# Nanobody replacements against a YgiT-type zinc finger protein

A phenylalanine on a β-strand lies at the centre of this site on the target, a YgiT-type zinc finger protein from Bacillaceae. The binder is a 123-residue nanobody (VHH), numbered sequentially along its chain rather than by an antibody scheme. All structures and binding effects described here are computed, not measured, and may be mistaken.

Target sequence: MDSCPKCQGMLRIGKTFYTFDGNNTEESPIVAFINMPMLCLNAECENYAGEDQSKPRYIVETVKNQVN

Starting binder: QVQLVESGGGLVQAGGSLRLSCAASGRSFSSYIMAWFRQAPGKEREFVAAVSGSGVTIYADSVKGRFTISRDNAKNTVFLQMNSLKPEDTAVYYCAAQRRLGIVDSPEAYDYWGQGTQVTVSS

That phenylalanine is target F20. At the start it is surrounded by binder I33 in CDR1, S52, V56 and I58 in CDR2, and V104 in CDR3. CDR3 also runs along the target strand, where V104 and D105 hydrogen-bond to the backbone of Y18 and I103 rests against F17.

Each mutant is made from, and compared with, the best design so far, called the working design. Replacements are always in the binder.

## I33H + I58F + D105F

After I33H + I58F + D105F, the binder is predicted to bind more loosely. Beforehand, I33 touches target F20, I58 lies against Y18, F20 and A32, and D105 meets F17 and Y18. The mutant cannot be placed reliably, so its contacts are unknown. Rings may fit poorly at these positions, but no single replacement can be blamed.

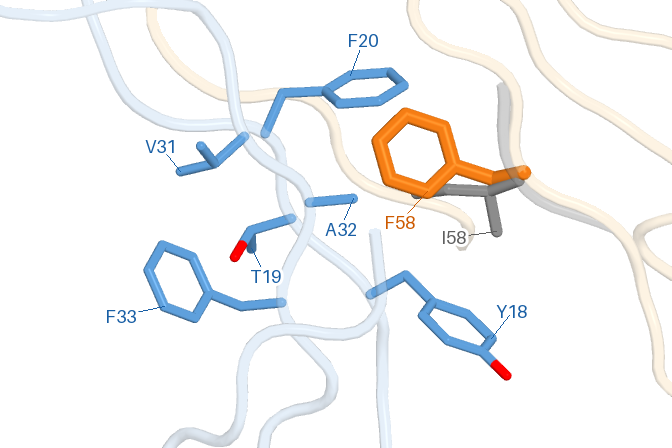
I58F near target Y18, F20 and A32, with the mutant laid onto the earlier design's pose, the old side chain gray, the new one orange and target residues blue. Each close-up shows one of several predicted models, with close polar atoms joined by dashes; the text counts only contacts that most of the models share.

## I58P + D105N

Should I58P + D105N be adopted, the target is expected to be held more weakly. No dependable binding geometry emerges. Proline removes a backbone NH and shortens the side chain that reaches target Y18, F20 and A32, while asparagine removes the charge of D105 beside the Y18 backbone. Either could contribute.

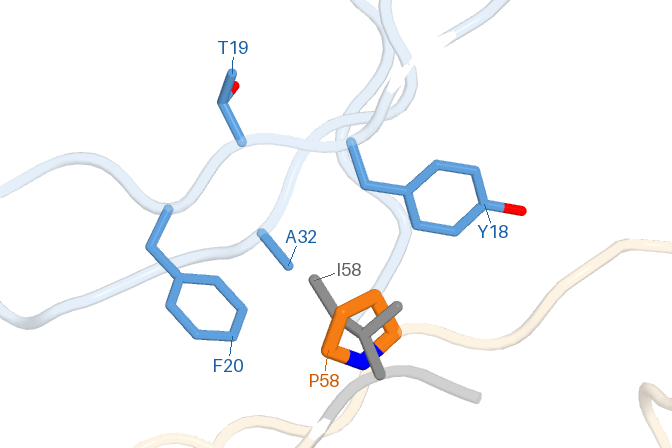
I58P with target Y18, T19, F20 and A32.

## G53P

The G53P mutant is predicted to bind more strongly than the working design. G53, in CDR2, has no consistent contact with the target. P53 sets its ring against target I30, and neighbouring S52 now reaches I30 too. Proline offers nonpolar surface to an aliphatic side chain and may also stiffen the loop in a useful shape. G53P is carried forward.

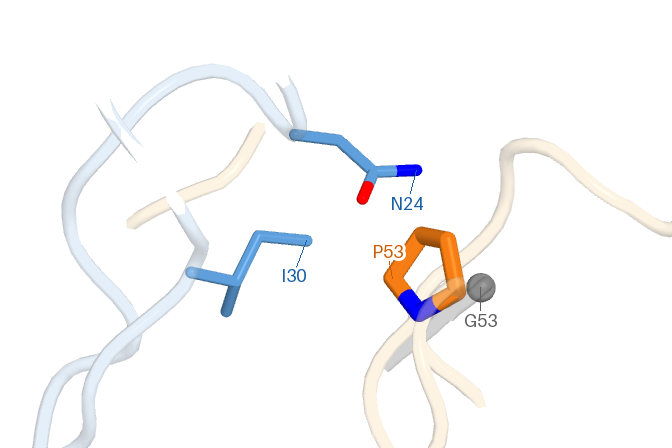
G53P with target N24 and I30.

## T57F

Following T57F, the binder is expected to hold the target about as tightly as before. Position 57 lies between two CDR2 contact residues, yet neither threonine nor phenylalanine engages the target steadily. The added ring apparently finds no partner, and T57 stays.

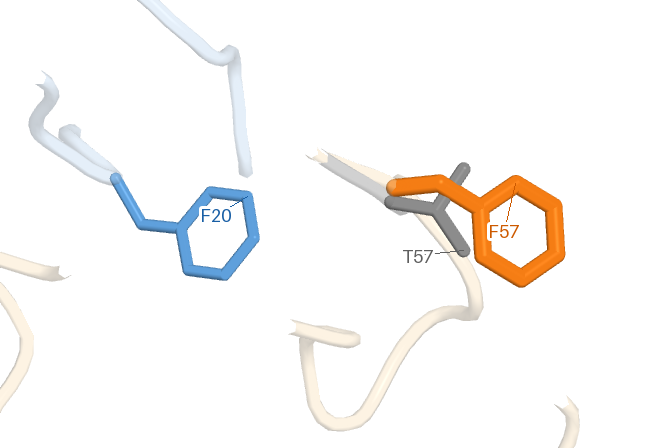
T57F with target F20.

## P53H

After P53H, the modelled binding is looser. H53 still meets target I30 and extends to N24, and binder S54 also reaches I30. However, S52 loses I30. In CDR3, L101 loses its contact with target F20, and G102 loses its backbone hydrogen bond to that residue. The larger, more polar ring seems to gain at the rim while disturbing the centre. P53 stays.

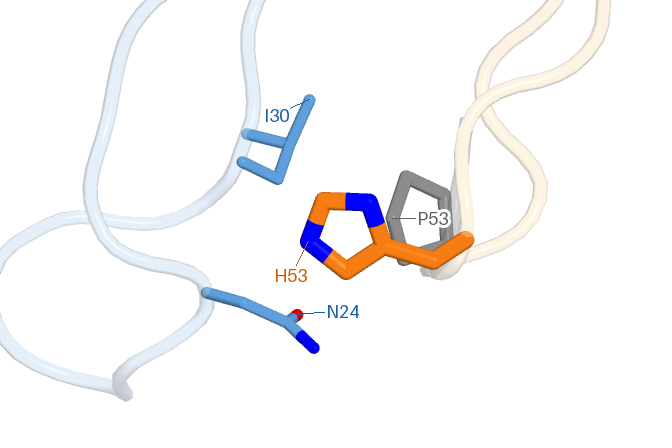
P53H with target N24 and I30.

## S54Y

With S54Y, the predicted hold on the target is much weaker. S54 only grazes target N24 and I30, and the tyrosine mutant has no trustworthy placement. A light contact need not mean spare room: this part of CDR2 may be too close to the target loops for a large ring.

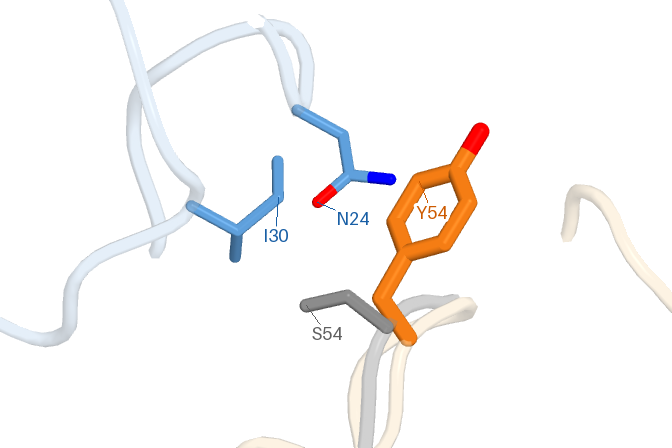
S54Y with target N24 and I30.

## V51L + L101A + G102I

The V51L + L101A + G102I mutant is predicted to bind far less strongly than the working design. Position 51 brushes target F20 with either side chain. L101 covers F20 and I30, whereas A101 only skims F20. I102 lacks the backbone hydrogen bond of G102 to F20 and makes just glancing contact with Y18, T19 and F20. Lost nonpolar cover and lost strand pairing are both plausible causes.

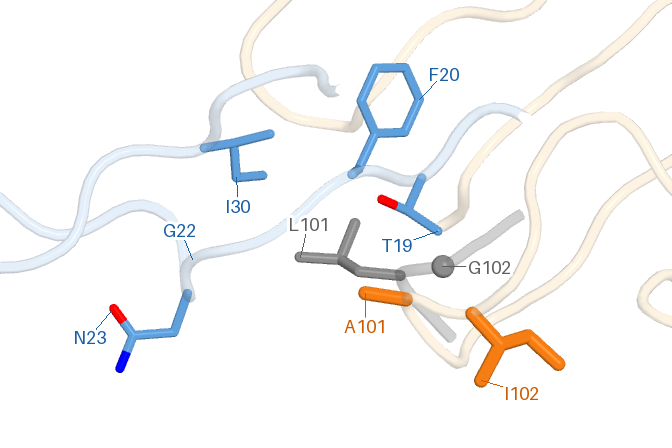
L101A and G102I with target T19, F20, G22, N23 and I30.

## S28G + L101M

Following S28G + L101M, the binder is expected to grip the target more tightly. Position 28, in CDR1, has no steady contact before or after. M101 touches target F20 and I30 as leucine does, while binder V56 loses I30. Flexible methionine may settle better against these side chains, but the contacts do not explain the gain, and S28G could contribute. Both replacements enter the working design.

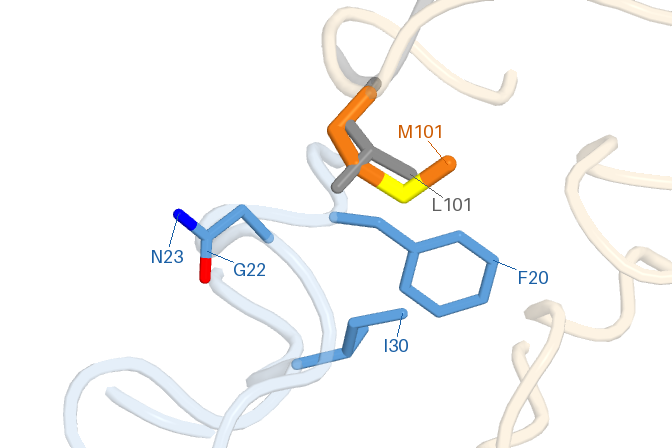
L101M with target F20, G22, N23 and I30.

## G55D

After G55D, the binder is predicted to bind much as before. Neither residue at this CDR2 position makes a lasting contact with the target, so the new carboxylate probably faces solvent. The working design keeps G55.

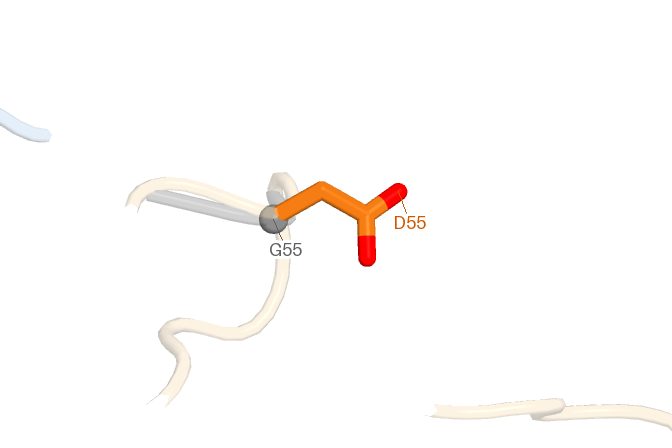
G55D, with no target residue close enough to be drawn.

## T57S + M101V + V104D

Should T57S + M101V + V104D be adopted, a much weaker hold is expected. The mutant yields no reliable complex. T57 at most brushes target F20, but M101 covers F20 and I30, and V104 lies against Y18, T19 and F20. Valine shortens the reach of position 101, and aspartate at 104 would put a charge among aromatic rings. Both look costly, though they are not tested separately.

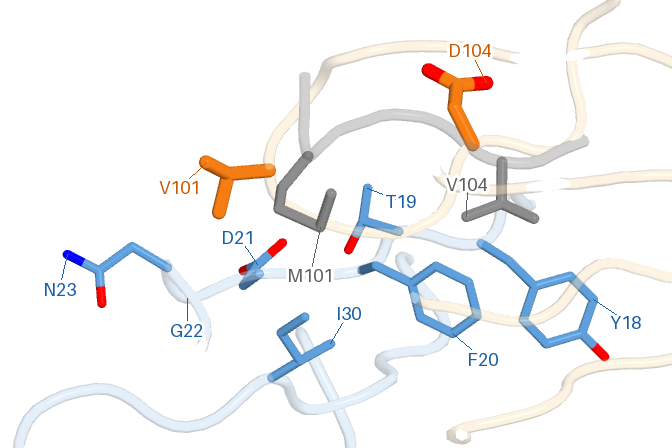
V104D and M101V near target Y18, T19, F20 and I30, with the mutant laid onto the earlier design's pose.

## S52N + S54N + V104G

The S52N + S54N + V104G mutant is predicted to bind far less strongly, and its position on the target is uncertain. Glycine could in principle keep the backbone hydrogen bond from position 104 to target Y18, but it has no side chain to lay against Y18, T19 and F20. The asparagines add polar bulk where S52 meets F20 and I30 and where S54 skirts N24 and I30. Any of these could matter.

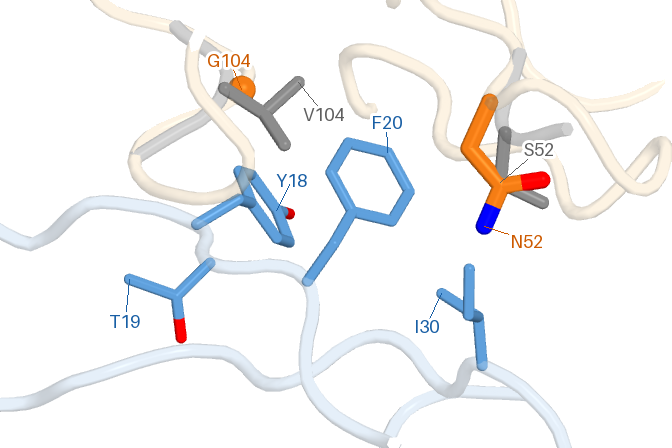
V104G and S52N with target Y18, T19, F20 and I30.

## S52N + S54G

Following S52N + S54G, binding is expected to be much less tight, again without a credible placement. V104 is intact here, so CDR2 changes are enough to cause a large predicted loss. An amide crowding target F20 and I30 at position 52 is a reasonable suspect, although glycine at 54 could also loosen the loop.

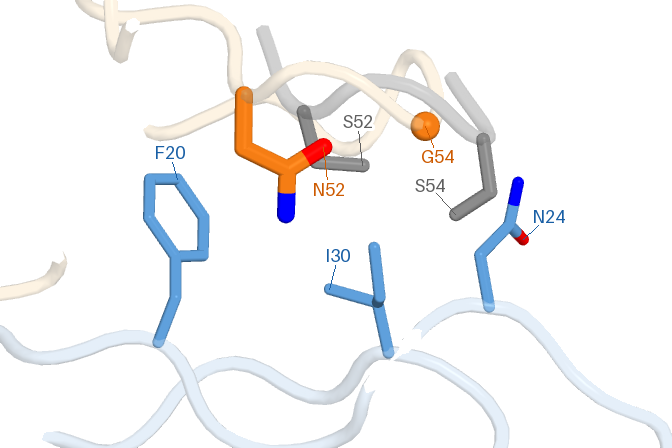
S52N and S54G with target F20, N24 and I30.

## A50Y + I58W + V104I

After A50Y + I58W + V104I, the binder is predicted to bind far more loosely. All three original residues touch target F20, and I58 and V104 also touch Y18. Every replacement is larger, and no convincing complex results. Together they probably overfill the space around these rings, which leaves open whether the modest V104I is tolerable alone.

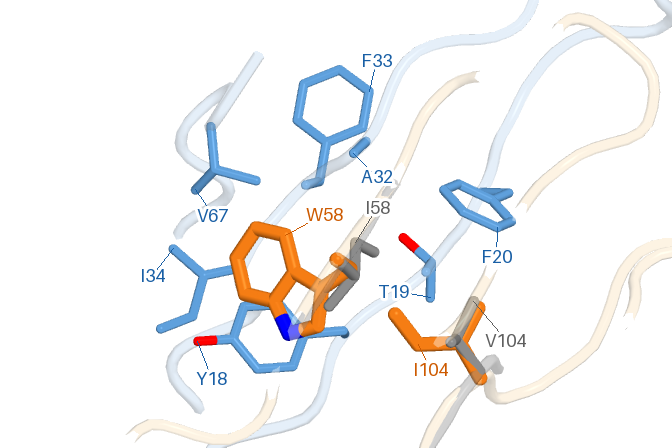
I58W and V104I near target Y18, T19, F20 and A32, with the mutant laid onto the earlier design's pose.

## S52A + G102F

With S52A + G102F, the target is predicted to be held more weakly. A52 keeps the contacts with target F20 and I30, and F102 keeps the backbone hydrogen bond to F20, though its ring adds no steady contact. Elsewhere, binder S54 gains I30 and V56 loses target N68. These small shifts do not clearly account for the decline.

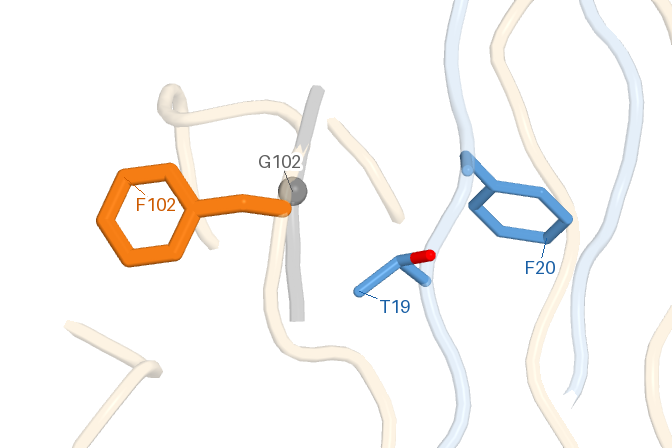
G102F with target T19 and F20.

## S31E + I58V + Q98K

The S31E + I58V + Q98K mutant is predicted to bind more strongly than the working design. Positions 31 in CDR1 and 98 in CDR3 have no steady target contact before or after. The shorter V58 keeps target Y18 and F20 but gives up A32. Binder V56 regains I30, framework K64 forms a hydrogen bond to Y18, and V104 loses T19.

Trimming position 58 may let the binder sit better against Y18, but the new charges could also act indirectly. All three replacements are carried forward.

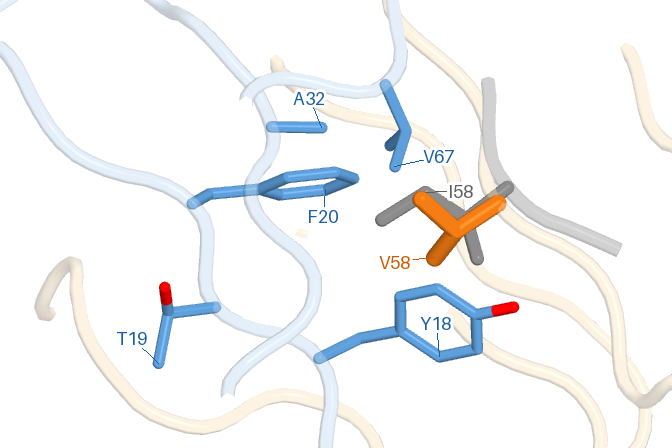
I58V with target Y18, T19, F20, A32 and V67.

## S54Q

Following S54Q, the binder is expected to hold the target less tightly. Where serine only grazes target N24 and I30, glutamine contacts both and hydrogen-bonds to N24. Meanwhile binder P53 and V56 lose I30. An exposed hydrogen bond competes with water and probably does not repay that lost nonpolar contact. S54 stays.

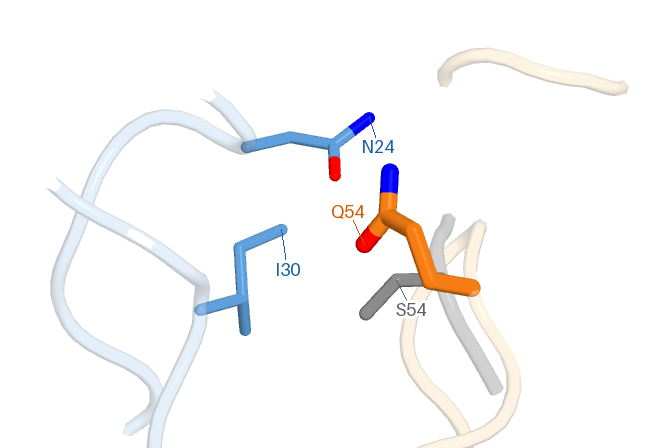
S54Q with target N24 and I30.

## S52I + V56L

After S52I + V56L, the computed binding is much looser. S52 and V56 both lie against target F20 and I30, and V56 also reaches N68. The mutant cannot be positioned with confidence. The replacements are nonpolar like the surface they face, so their combined bulk is the likelier problem.

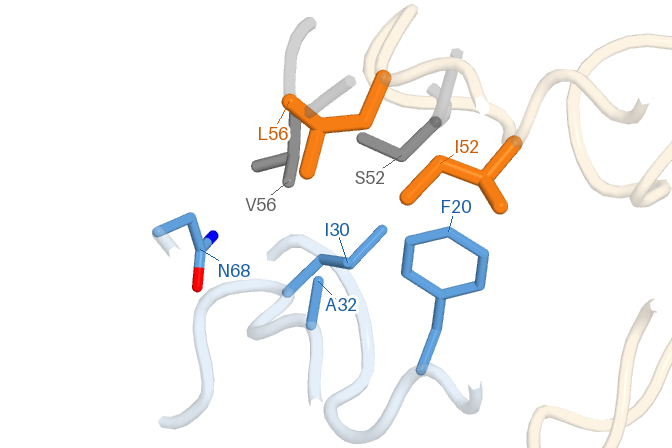
V56L and S52I with target F20, I30, A32 and N68.

## D105F

Should D105F be adopted, the target is expected to be held far more weakly. D105 rests against target F17 and Y18 and hydrogen-bonds to the Y18 backbone. With phenylalanine there is no reliable placement, and this time the replacement stands alone. Despite its aromatic neighbours, the position appears to suit a compact polar residue at the strand edge better than another ring.

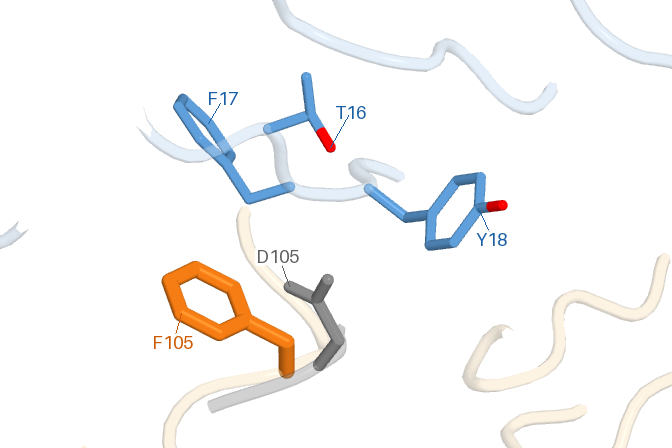
D105F with target T16, F17 and Y18.

## The final design

The best design overall is S28G + S31E + G53P + I58V + Q98K + L101M. It is predicted to bind far more strongly than the starting nanobody, with moderate confidence in the modelled interface. Of its replacements, only G53P is tested alone.

Final binder: QVQLVESGGGLVQAGGSLRLSCAASGRGFSEYIMAWFRQAPGKEREFVAAVSPSGVTVYADSVKGRFTISRDNAKNTVFLQMNSLKPEDTAVYYCAAKRRMGIVDSPEAYDYWGQGTQVTVSS

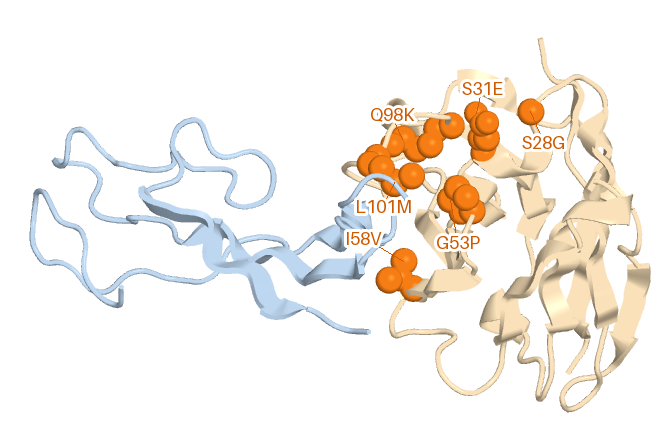
The whole final complex, with the target pale blue, the binder pale orange and side chains that differ from the start as orange spheres.

## What the target wants from a binder

The predictions favor a close-fitting, mostly nonpolar cradle for target F20, formed by binder I33, A50, S52, V56, V58, M101 and V104. They favor small residues at 50 and 52, compact aliphatic ones at 56, 58 and 104, and a longer nonpolar chain at 101. Proline at 53 extends this surface over target I30, with serine preferred beside it at 54.

They also favor CDR3 pairing with the target strand, through backbone hydrogen bonds from G102 to F20 and from V104 to Y18. I103 covers F17, aspartate at 105 bonds to the Y18 backbone, and framework K64 adds a hydrogen bond to Y18.

The clearest things to avoid are a large ring at 54 or 105, and rim contacts with N24 that come at the expense of F20 or I30. Combined replacements also argue against adding bulk around F20, shortening 101, and stripping or charging 104. Positions 55 and 57 accept the replacements tried alone, with no predicted gain.